# Mutating a minibinder against HPr(Ser) kinase/phosphatase

Target, from the Streptosporangium HPr(Ser) kinase/phosphatase: MTTAETQRIVAVRSAGRVLAAVVGDKLIAAWPRIAPHVPGTSSEPLQEGSHAAIAGVVVPDDVGDARRLINAHLHVLHLTRGTVCVHAVAMCRPGGAAVLLLGGHGSGKTLTGLALAARGWNWLAGDVTLVDVASDGGPTVRGGTSAVLGRRASVRRWFPELGLPEEGAEVVDLCRSGPLPLAAPTRLPVAGAVLVDVDGDPLAAGGTMERVDRHTAATVWLHASGHLLDRVLDSGEQPLRLLETGPAQRQRIRYVHTLTGRVGLYAARGAPAEIAAHIEQSFTPWGRA

Starting minibinder, 89 residues: GRRRSRRLLRLLEAIIRNILQRRYEDLEEFRARLLGIIRDERYSYIDRIVASALYDIVQGIERGEFDPDDIEFFLRFLAHLLRRFLRRR

This is the structural model for those sequences.
């Protein structure tokens, strides 16, 4: 039996912007579970809306594809408003500026974030960071995703004190599983960015942190800024990169140029605690304890 | 591994050659191959960020959305990426 899905028009709110979406029952029921993976939104139930600020987006009832399509449209919406969705963990010290942690899946962004949290830093974003690029005073963090995703085996290896059980999903949302503080969204300046590469012995001292040349930095920013477009929908086999219009793409490339010029990018390798120590030393004036 | 990096390098060289010759009929096929690399975790992180950058540049050129200064910028960017790949050999 084939049953048509009930369709509702809802408002997806993302860091003060609104995407109108036409959604089915599966997505509505799953929203609290997927909202942490949608940048700048909350787990509050989706509210039906009668008015779209932008042309409504019809999403599939499959939860994974719906999330991917919503995020791709949010990517474009934010770009038109001067905001880039960067594949990054964002951290800050209380009262301090933000530092972005970049890298691919498995590079150690979350592990480095945990090491910074152990030093009193707060989470601003766990996977995707919203960065206002056109600000007069330079790039600032506008918000991001609240899910903090760690690989179970890696988190157990580097942070056994968190008590994460051996059994369970390979990838865990650590905010739902423990007392990780997540700071309220604030408009914090971006002091710098670090491309992380966690490796090494948990008991060893060392590690490196070095400035990245401008051309490599531009490549990293270009990749990180297109992250939400990297997928092809399972149900439609359409590349999400086709949703980014020519003007939006041109604008993202201009913002990559700005980020490259305004935000120092470093590459760091080592254990999470070693990388965190380098980050703290580099972005906190020495001797001001 | 290295065989995948060499395949990406050949694709990069083909893309540059076609752009310099103003031959744009194959760029859609090149984008499809680049997307395949971007999504394939068997390629290194560096290979995938290069493929991602190439995809975005090729797509912008195909659309005719860039003025001549933008095209020159992207050609120099592509040349920089190519030189970095040649050093990895």
């Amino acid at each position: 039996m084939t049953t048509a899905e009930t369709q509702r028009i809802v408002a997806v709110r993302s860091a003060g912007r609104v995407l109108a979406a036409v959604v089915g029952d599966k997505l509505i029921a799953a929203w609290p579970r997927i909202a942490p993976h949608v940048p700048g939104t909350s787990s509050e139930p989706l509210q039906e809306g009668s008015h779209a600020a932008i042309a409504g987006v019809v999403v599939p009832d499959d939860v994974g594809d719906a999330r991917r399509l919503i995020n791709a449209h949010l990517h474009v919406l934010h770009l038109t408003r001067g905001t880039v969705c960067v594949h990054a963990v964002a951290m800050c010290r209380p009262g301090g500026a933000a530092v972005l942690l970049l890298g691919g899946h498995g590079s150690g962004k979350t592990l480095t974030g945990l090491a910074l949290a152990a030093r009193g830093w707060n989470w601003l974003a766990g996977d995707v960071t919203l960065v206002d690029v056109a600000s007069d005073g330079g790039p600032t963090v506008r918000g991001g995703t609240s899910a903090v995703l760690g690989r179970r085996a890696s988190v157990r290896r580097w942070f056994p004190e968190l008590g994460l059980p051996e059994e369970g999903a390979e990838v865990v949302d650590l905010c739902r599983s423990g007392p990780l503080p997540l700071a309220a969204p604030t408009r914090l300046p971006v002091a710098g960015a670090v491309l992380v590469d966690v490796d090494g012995d948990p008991l060893a001292a060392g590690g490196t942190m070095e400035r990245v040349d401008r051309h490599t930095a531009a490549t990293v920013w270009l990749h990180a800024s297109g992250h939400l477009l990297d997928r092809v929908l399972d149900s439609g086999e359409q590349p999400l990169r086709l949703l980014e219009t020519g003007p939006a793409q041109r604008q993202r490339i201009r913002y990559v140029h700005t980020l490259t010029g305004r935000v120092g990018l470093y590459a760091a390798r080592g254990a999470p605690a070693e990388i965190a120590a380098h980050i703290e030393q580099s972005f906190t004036p020495w001797g001001r304890a | 591994g290295r065989r995948r990096s060499r395949r990406l390098l050949r694709l990069l060289e083909a893309i540059i050659r076609n752009i310099l010759q103003r031959r744009y009929e194959d760029l859609e096929e090149f984008r499809a191959r680049l997307l395949g690399i971007i999504r394939d975790e068997r390629y290194s992180y560096i290979d995938r960020i290069v493929a991602s950058a190439l995809y975005d540049i090729v797509q912008g050129i195909e659309r005719g959305e860039f003025d001549p200064d933008d095209i020159e910028f992207f050609l120099r960017f592509l040349a920089h990426l190519l030189r970095r790949f040649l050093r990895r050999r």

In the starting model, binder helix 3 ran from the target's Gly103–Gly104 loop, past Thr219 and His223, to a basic patch around Arg241 and Arg252. Helix 2 lay against the target's Asp230 loop, while helix 4 and the loop before it reached target His215, Arg250 and Ile253. All structures and binding effects here were computed, not measured in a laboratory.

## E65Y

E65Y likely made a much looser binder than the starting design. Binder Glu65 had rested against target Gly246 and held Arg250 through a salt bridge and a backbone hydrogen bond. With tyrosine, the complex could not be modelled reliably, perhaps because a bulky neutral ring cannot replace that charge pairing.

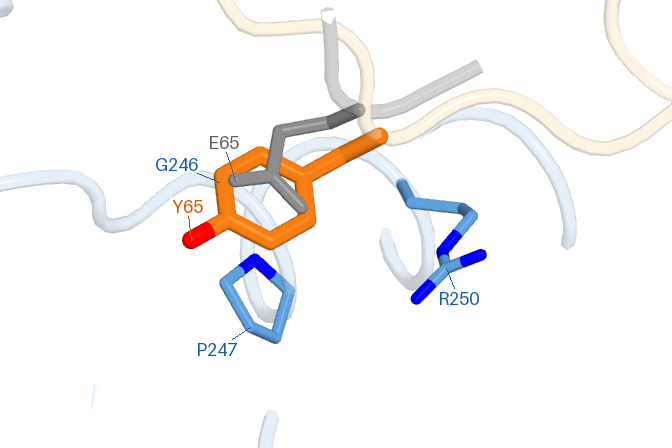
E65Y near target Gly246, Pro247 and Arg250, with the old side chain gray, the new one orange and target residues blue. Here and below, any dashes link polar atoms that lie close in one sampled model; a bond that most other predictions lack is treated as absent in the text.

## Y45S + I49Q

The predicted verdict on Y45S + I49Q was greatly reduced binding. Binder Tyr45 had lain against target Gly103, Gly104, Leu195 and His223, and Ile49 against Thr219 and His223. No dependable pose emerged. Lost nonpolar surface was a plausible cause, though the two mutations were not separated.

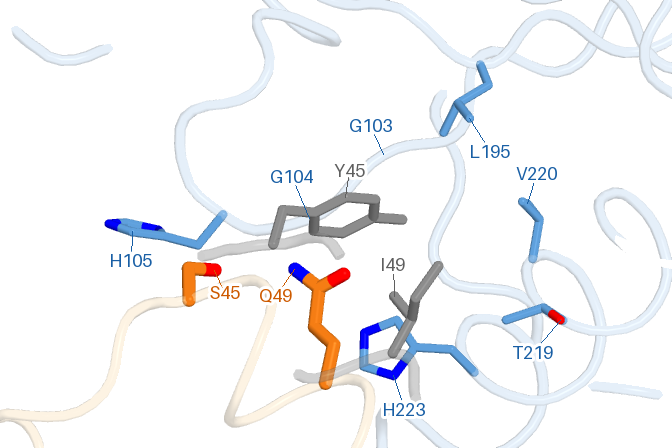
Y45S + I49Q among target Gly104, Leu195, Thr219 and His223.

## R39A

In the prediction, the R39A variant seemed to bind about as strongly as the running best, still the starting design. Binder Arg39 had leaned on target Val232, whereas alanine only grazed Asp230, suggesting that the Val232 contact contributed little. Arginine was retained.

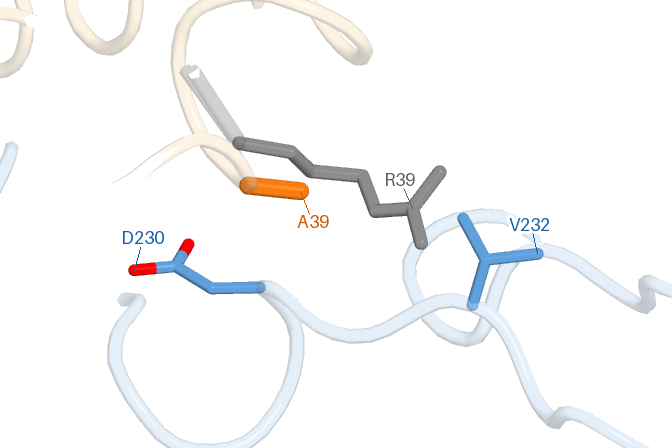
R39A beside target Asp230 and Val232.

## F66Y

With F66Y, the binder was predicted to underperform the running best badly. Binder Phe66 had nestled against target Arg250 and Ile253. The added hydroxyl may have been costly to bury there, but the model gave no trustworthy placement in which to check.

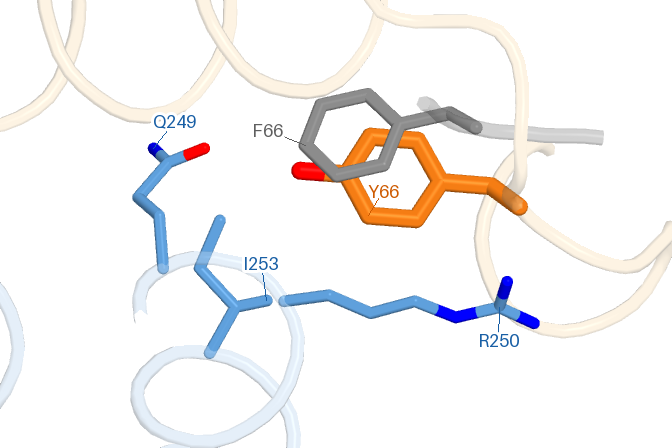
F66Y near target Gln249, Arg250 and Ile253.

## I46F + H80F

I46F + H80F came out as a predicted gain, and both mutations were carried forward. Neither side chain at binder position 46 touched the target consistently, and Phe80 gave up the histidine's contact with target His215. Binder Asp56 gained a contact with target Leu222, but others disappeared, including binder Arg84's salt bridge to target Asp213. The contacts did not explain the improvement.

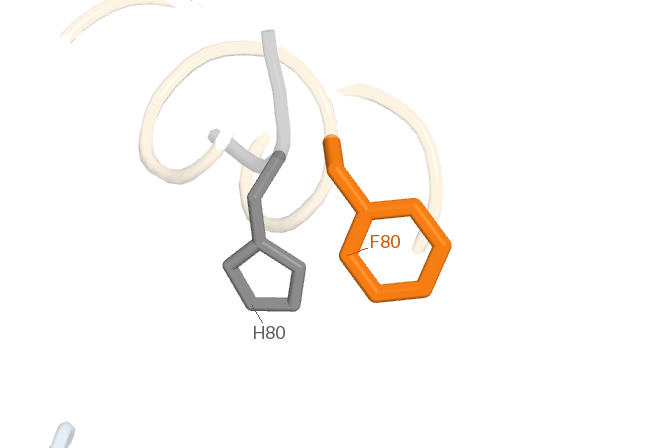
H80F, with the old binder laid onto the new pose and no target residue near enough to draw.

## F77E

F77E likely loosened binding relative to the new running best. Binder Phe77 had sat against target His215, while glutamate merely brushed His215, Ala218 and Thr219. A carboxylate with no salt bridge to pay for shedding its water was probably a poor substitute for the ring.

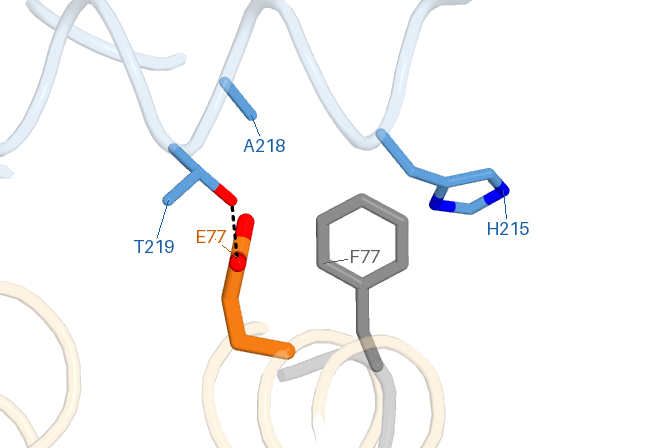
F77E by target His215, Ala218 and Thr219, with the old binder overlaid on the new pose.

## R39Y

The computed verdict on R39Y was sharply reduced binding. In the running best, binder Arg39 hydrogen-bonded to the backbone of target Asp230. Tyrosine bonded to the Leu229 and Arg231 backbones instead and spread across that loop, but binder Leu35 and Ile38 lost target Asp230, and binder Glu41 lost target His105. Since alanine had been tolerated earlier, the ring probably did harm by displacing its neighbours.

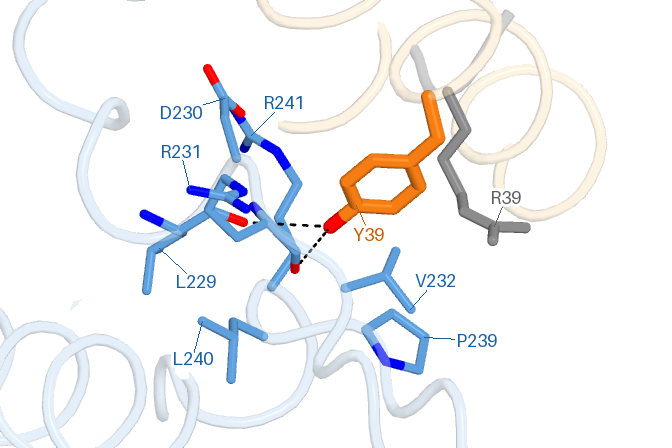
R39Y along target Leu229 to Val232, with the old binder superposed on the new pose.

## E65R + F66L

The modelled E65R + F66L variant appeared to bind far less strongly than the running best. Binder Glu65 had paired with target Arg250, and Phe66 had covered target Ile253. No convincing complex was found. Arginine facing arginine would be repulsive, although the smaller leucine may also have contributed.

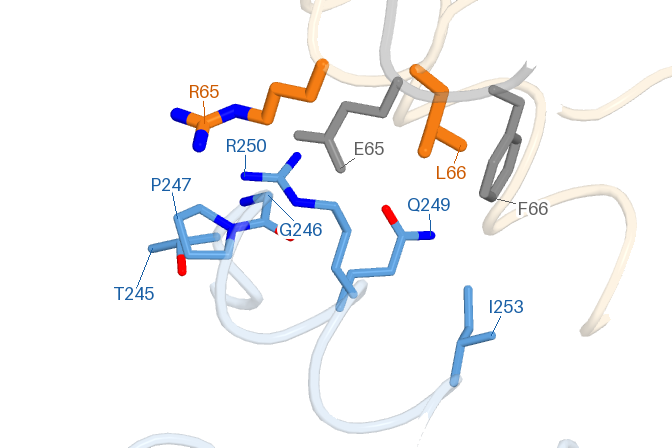
E65R + F66L near target Gly246, Arg250 and Ile253.

## Y45E

With Y45E, the binder fell far short of the running best in the prediction. Glutamate hydrogen-bonded to the backbone of target Gly104 but lost the ring's contacts with Gly103, Leu195 and His223. The binder shifted, and helix 2 lost contacts with target Asp230. The broad aromatic face apparently helped to seat the binder.

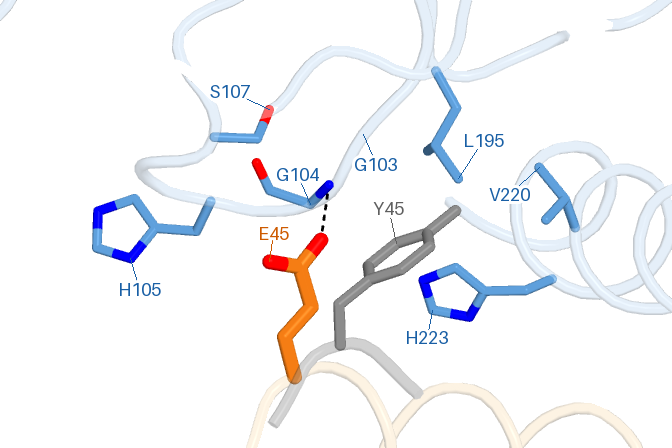
Y45E among target Gly103, Gly104, Leu195 and His223.

## Y45N + R48N

Y45N + R48N registered as a large predicted loss. Binder Arg48 had only skimmed target Gly104 and His223, whereas Tyr45 had been well seated there. The variant could not be placed with confidence. Given Y45E, losing the tyrosine was the likelier cause.

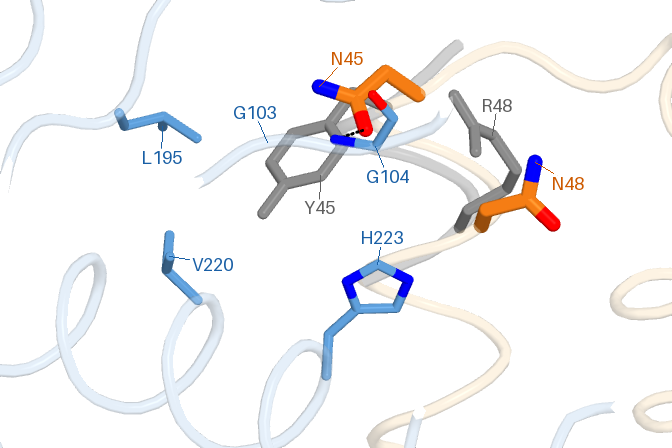
Y45N + R48N beside target Gly104, Leu195 and His223.

## F77L + F80A

F77L + F80A likely made a tighter binder, and became the running best. Binder Leu77 kept the contact with target His215 and added Thr219, while Ala80 reached His215 as Phe80 had not. Binder Phe73 also met target Ala218, and binder Asp67 formed a salt bridge with target Arg254. Together, the smaller nonpolar side chains may have let helix 4 settle closer.

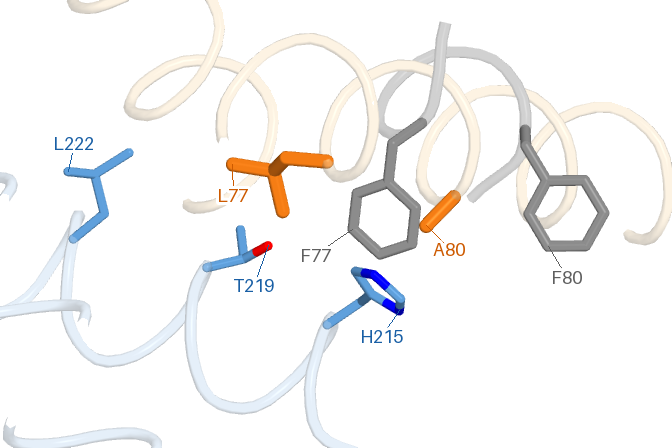
F77L + F80A near target His215, Thr219 and Leu222, with the old binder laid onto the new pose.

## A53S + D56Y

For A53S + D56Y, the predicted verdict was reduced binding. Binder position 53 stayed at the fringe of target Thr219 and Leu222. Tyr56 lay against target Leu222, Gln249, Arg252 and Ile253 but gave up the aspartate's salt bridges to Arg241 and Arg252, and binder Arg63 lost its packing against target Thr245 and Gly246. The added surface probably could not repay the lost charge pairs.

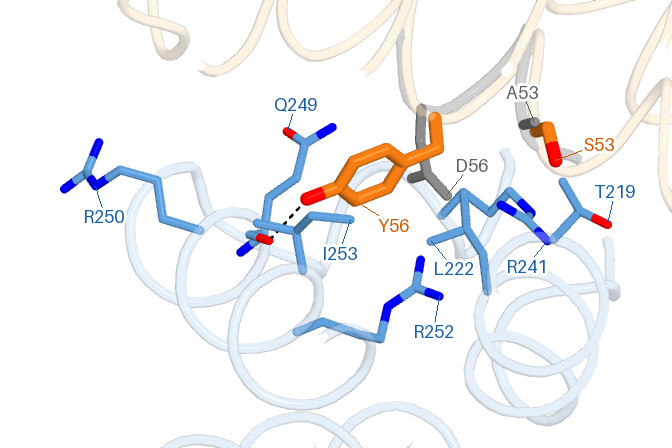
A53S + D56Y among target Leu222, Arg241, Gln249 and Arg252.

## D26G

The D26G variant seemed, by computation, to bind about as strongly as the running best, and was not kept. Neither residue at this helix 2 position engaged the target steadily. Binder Asp67 lost its salt bridge to target Arg254, suggesting that this pair was dispensable.

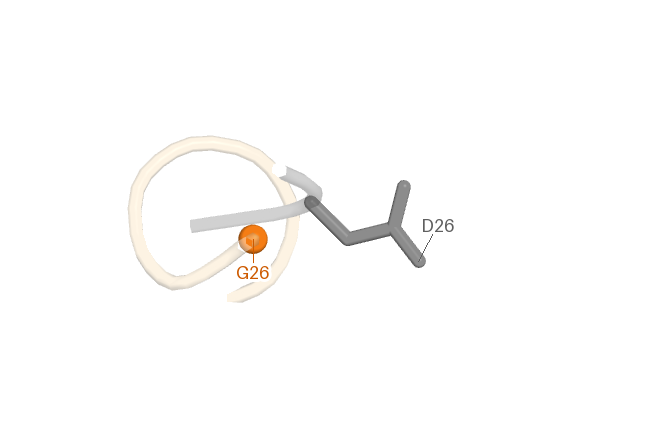
D26G, with no target residue close enough to draw.

## F73Y + R84Y

The binder carrying F73Y + R84Y was predicted to underperform the running best. Binder Phe73 had touched target Ala218, Ile253 and His257, but tyrosine kept only Ile253. Tyr84 lost the arginine's salt bridge to target Asp213 and its hydrogen bond to Thr216. Either mutation could have weakened the hold of helix 4.

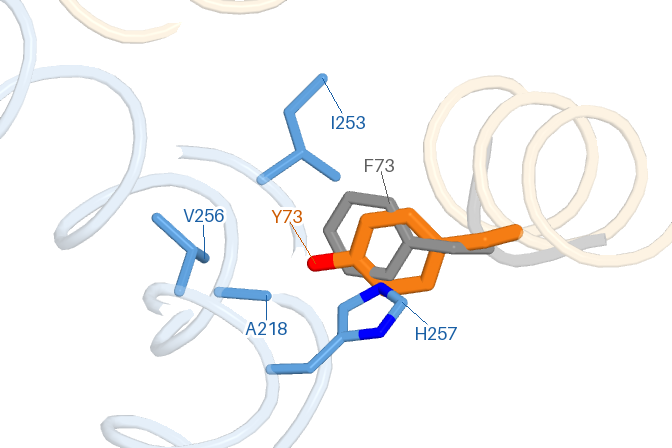
F73Y near target Ala218, Ile253 and His257.

## I38K + E41N

I38K + E41N came out neutral in the prediction and was not carried forward. Binder Lys38 turned a packing contact with target Asp230 into a salt bridge, though close to the like charge of Arg241. Asn41 lost the glutamate's contact with target His105 and its salt bridge to Arg151. Gains and losses may have cancelled.

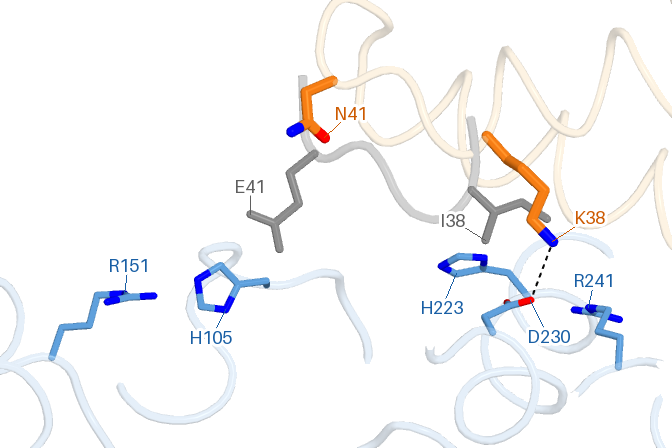
I38K + E41N among target His105, Arg151, Asp230 and Arg241.

## I49A

I49A likely tightened binding relative to the running best, and was kept. Like isoleucine, binder Ala49 touched target Thr219 and His223. Binder Tyr45 now reached target Val220 as well, and binder Phe46 met target Thr216 and Thr219. Removing bulk probably let this end of helix 3 sit closer.

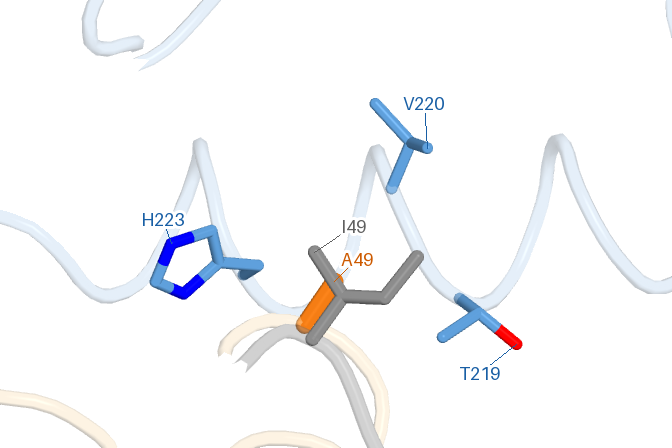
I49A beside target Thr219, Val220 and His223.

## The best design and what the target wants

The best design combined I46F + I49A + F77L + H80A, the last by way of phenylalanine, and was predicted to bind far better than the start.

Final sequence: GRRRSRRLLRLLEAIIRNILQRRYEDLEEFRARLLGIIRDERYSYFDRAVASALYDIVQGIERGEFDPDDIEFFLRLLAALLRRFLRRR

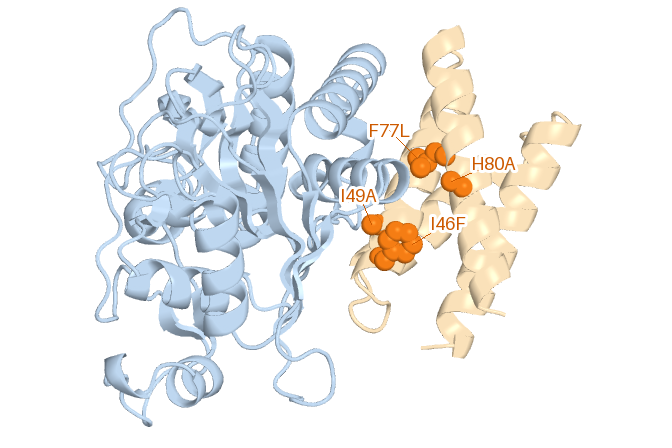
The final complex, with the target pale blue, the binder pale orange and side chains that differ from the start as orange spheres.

The predictions favored a binder anchored by Tyr45 against the target's glycine loop and His223, and by Phe66 against target Ile253. They favored acids at binder positions 56 and 65, facing target Arg241, Arg252 and Arg250, though Asp56 was only changed within a pair. Near target His215, Thr219 and His223, modest nonpolar side chains did best: alanine at 49 and, tested together, leucine at 77 and alanine at 80. Binder Phe73 and Arg84 were jointly better left alone.

They disfavored smaller polar residues at 45, an acid at 77, and tyrosine at 39, 65 or 66. Against this target, trimming a side chain so that its neighbours could make contact tended to fare better than adding a ring at the interface.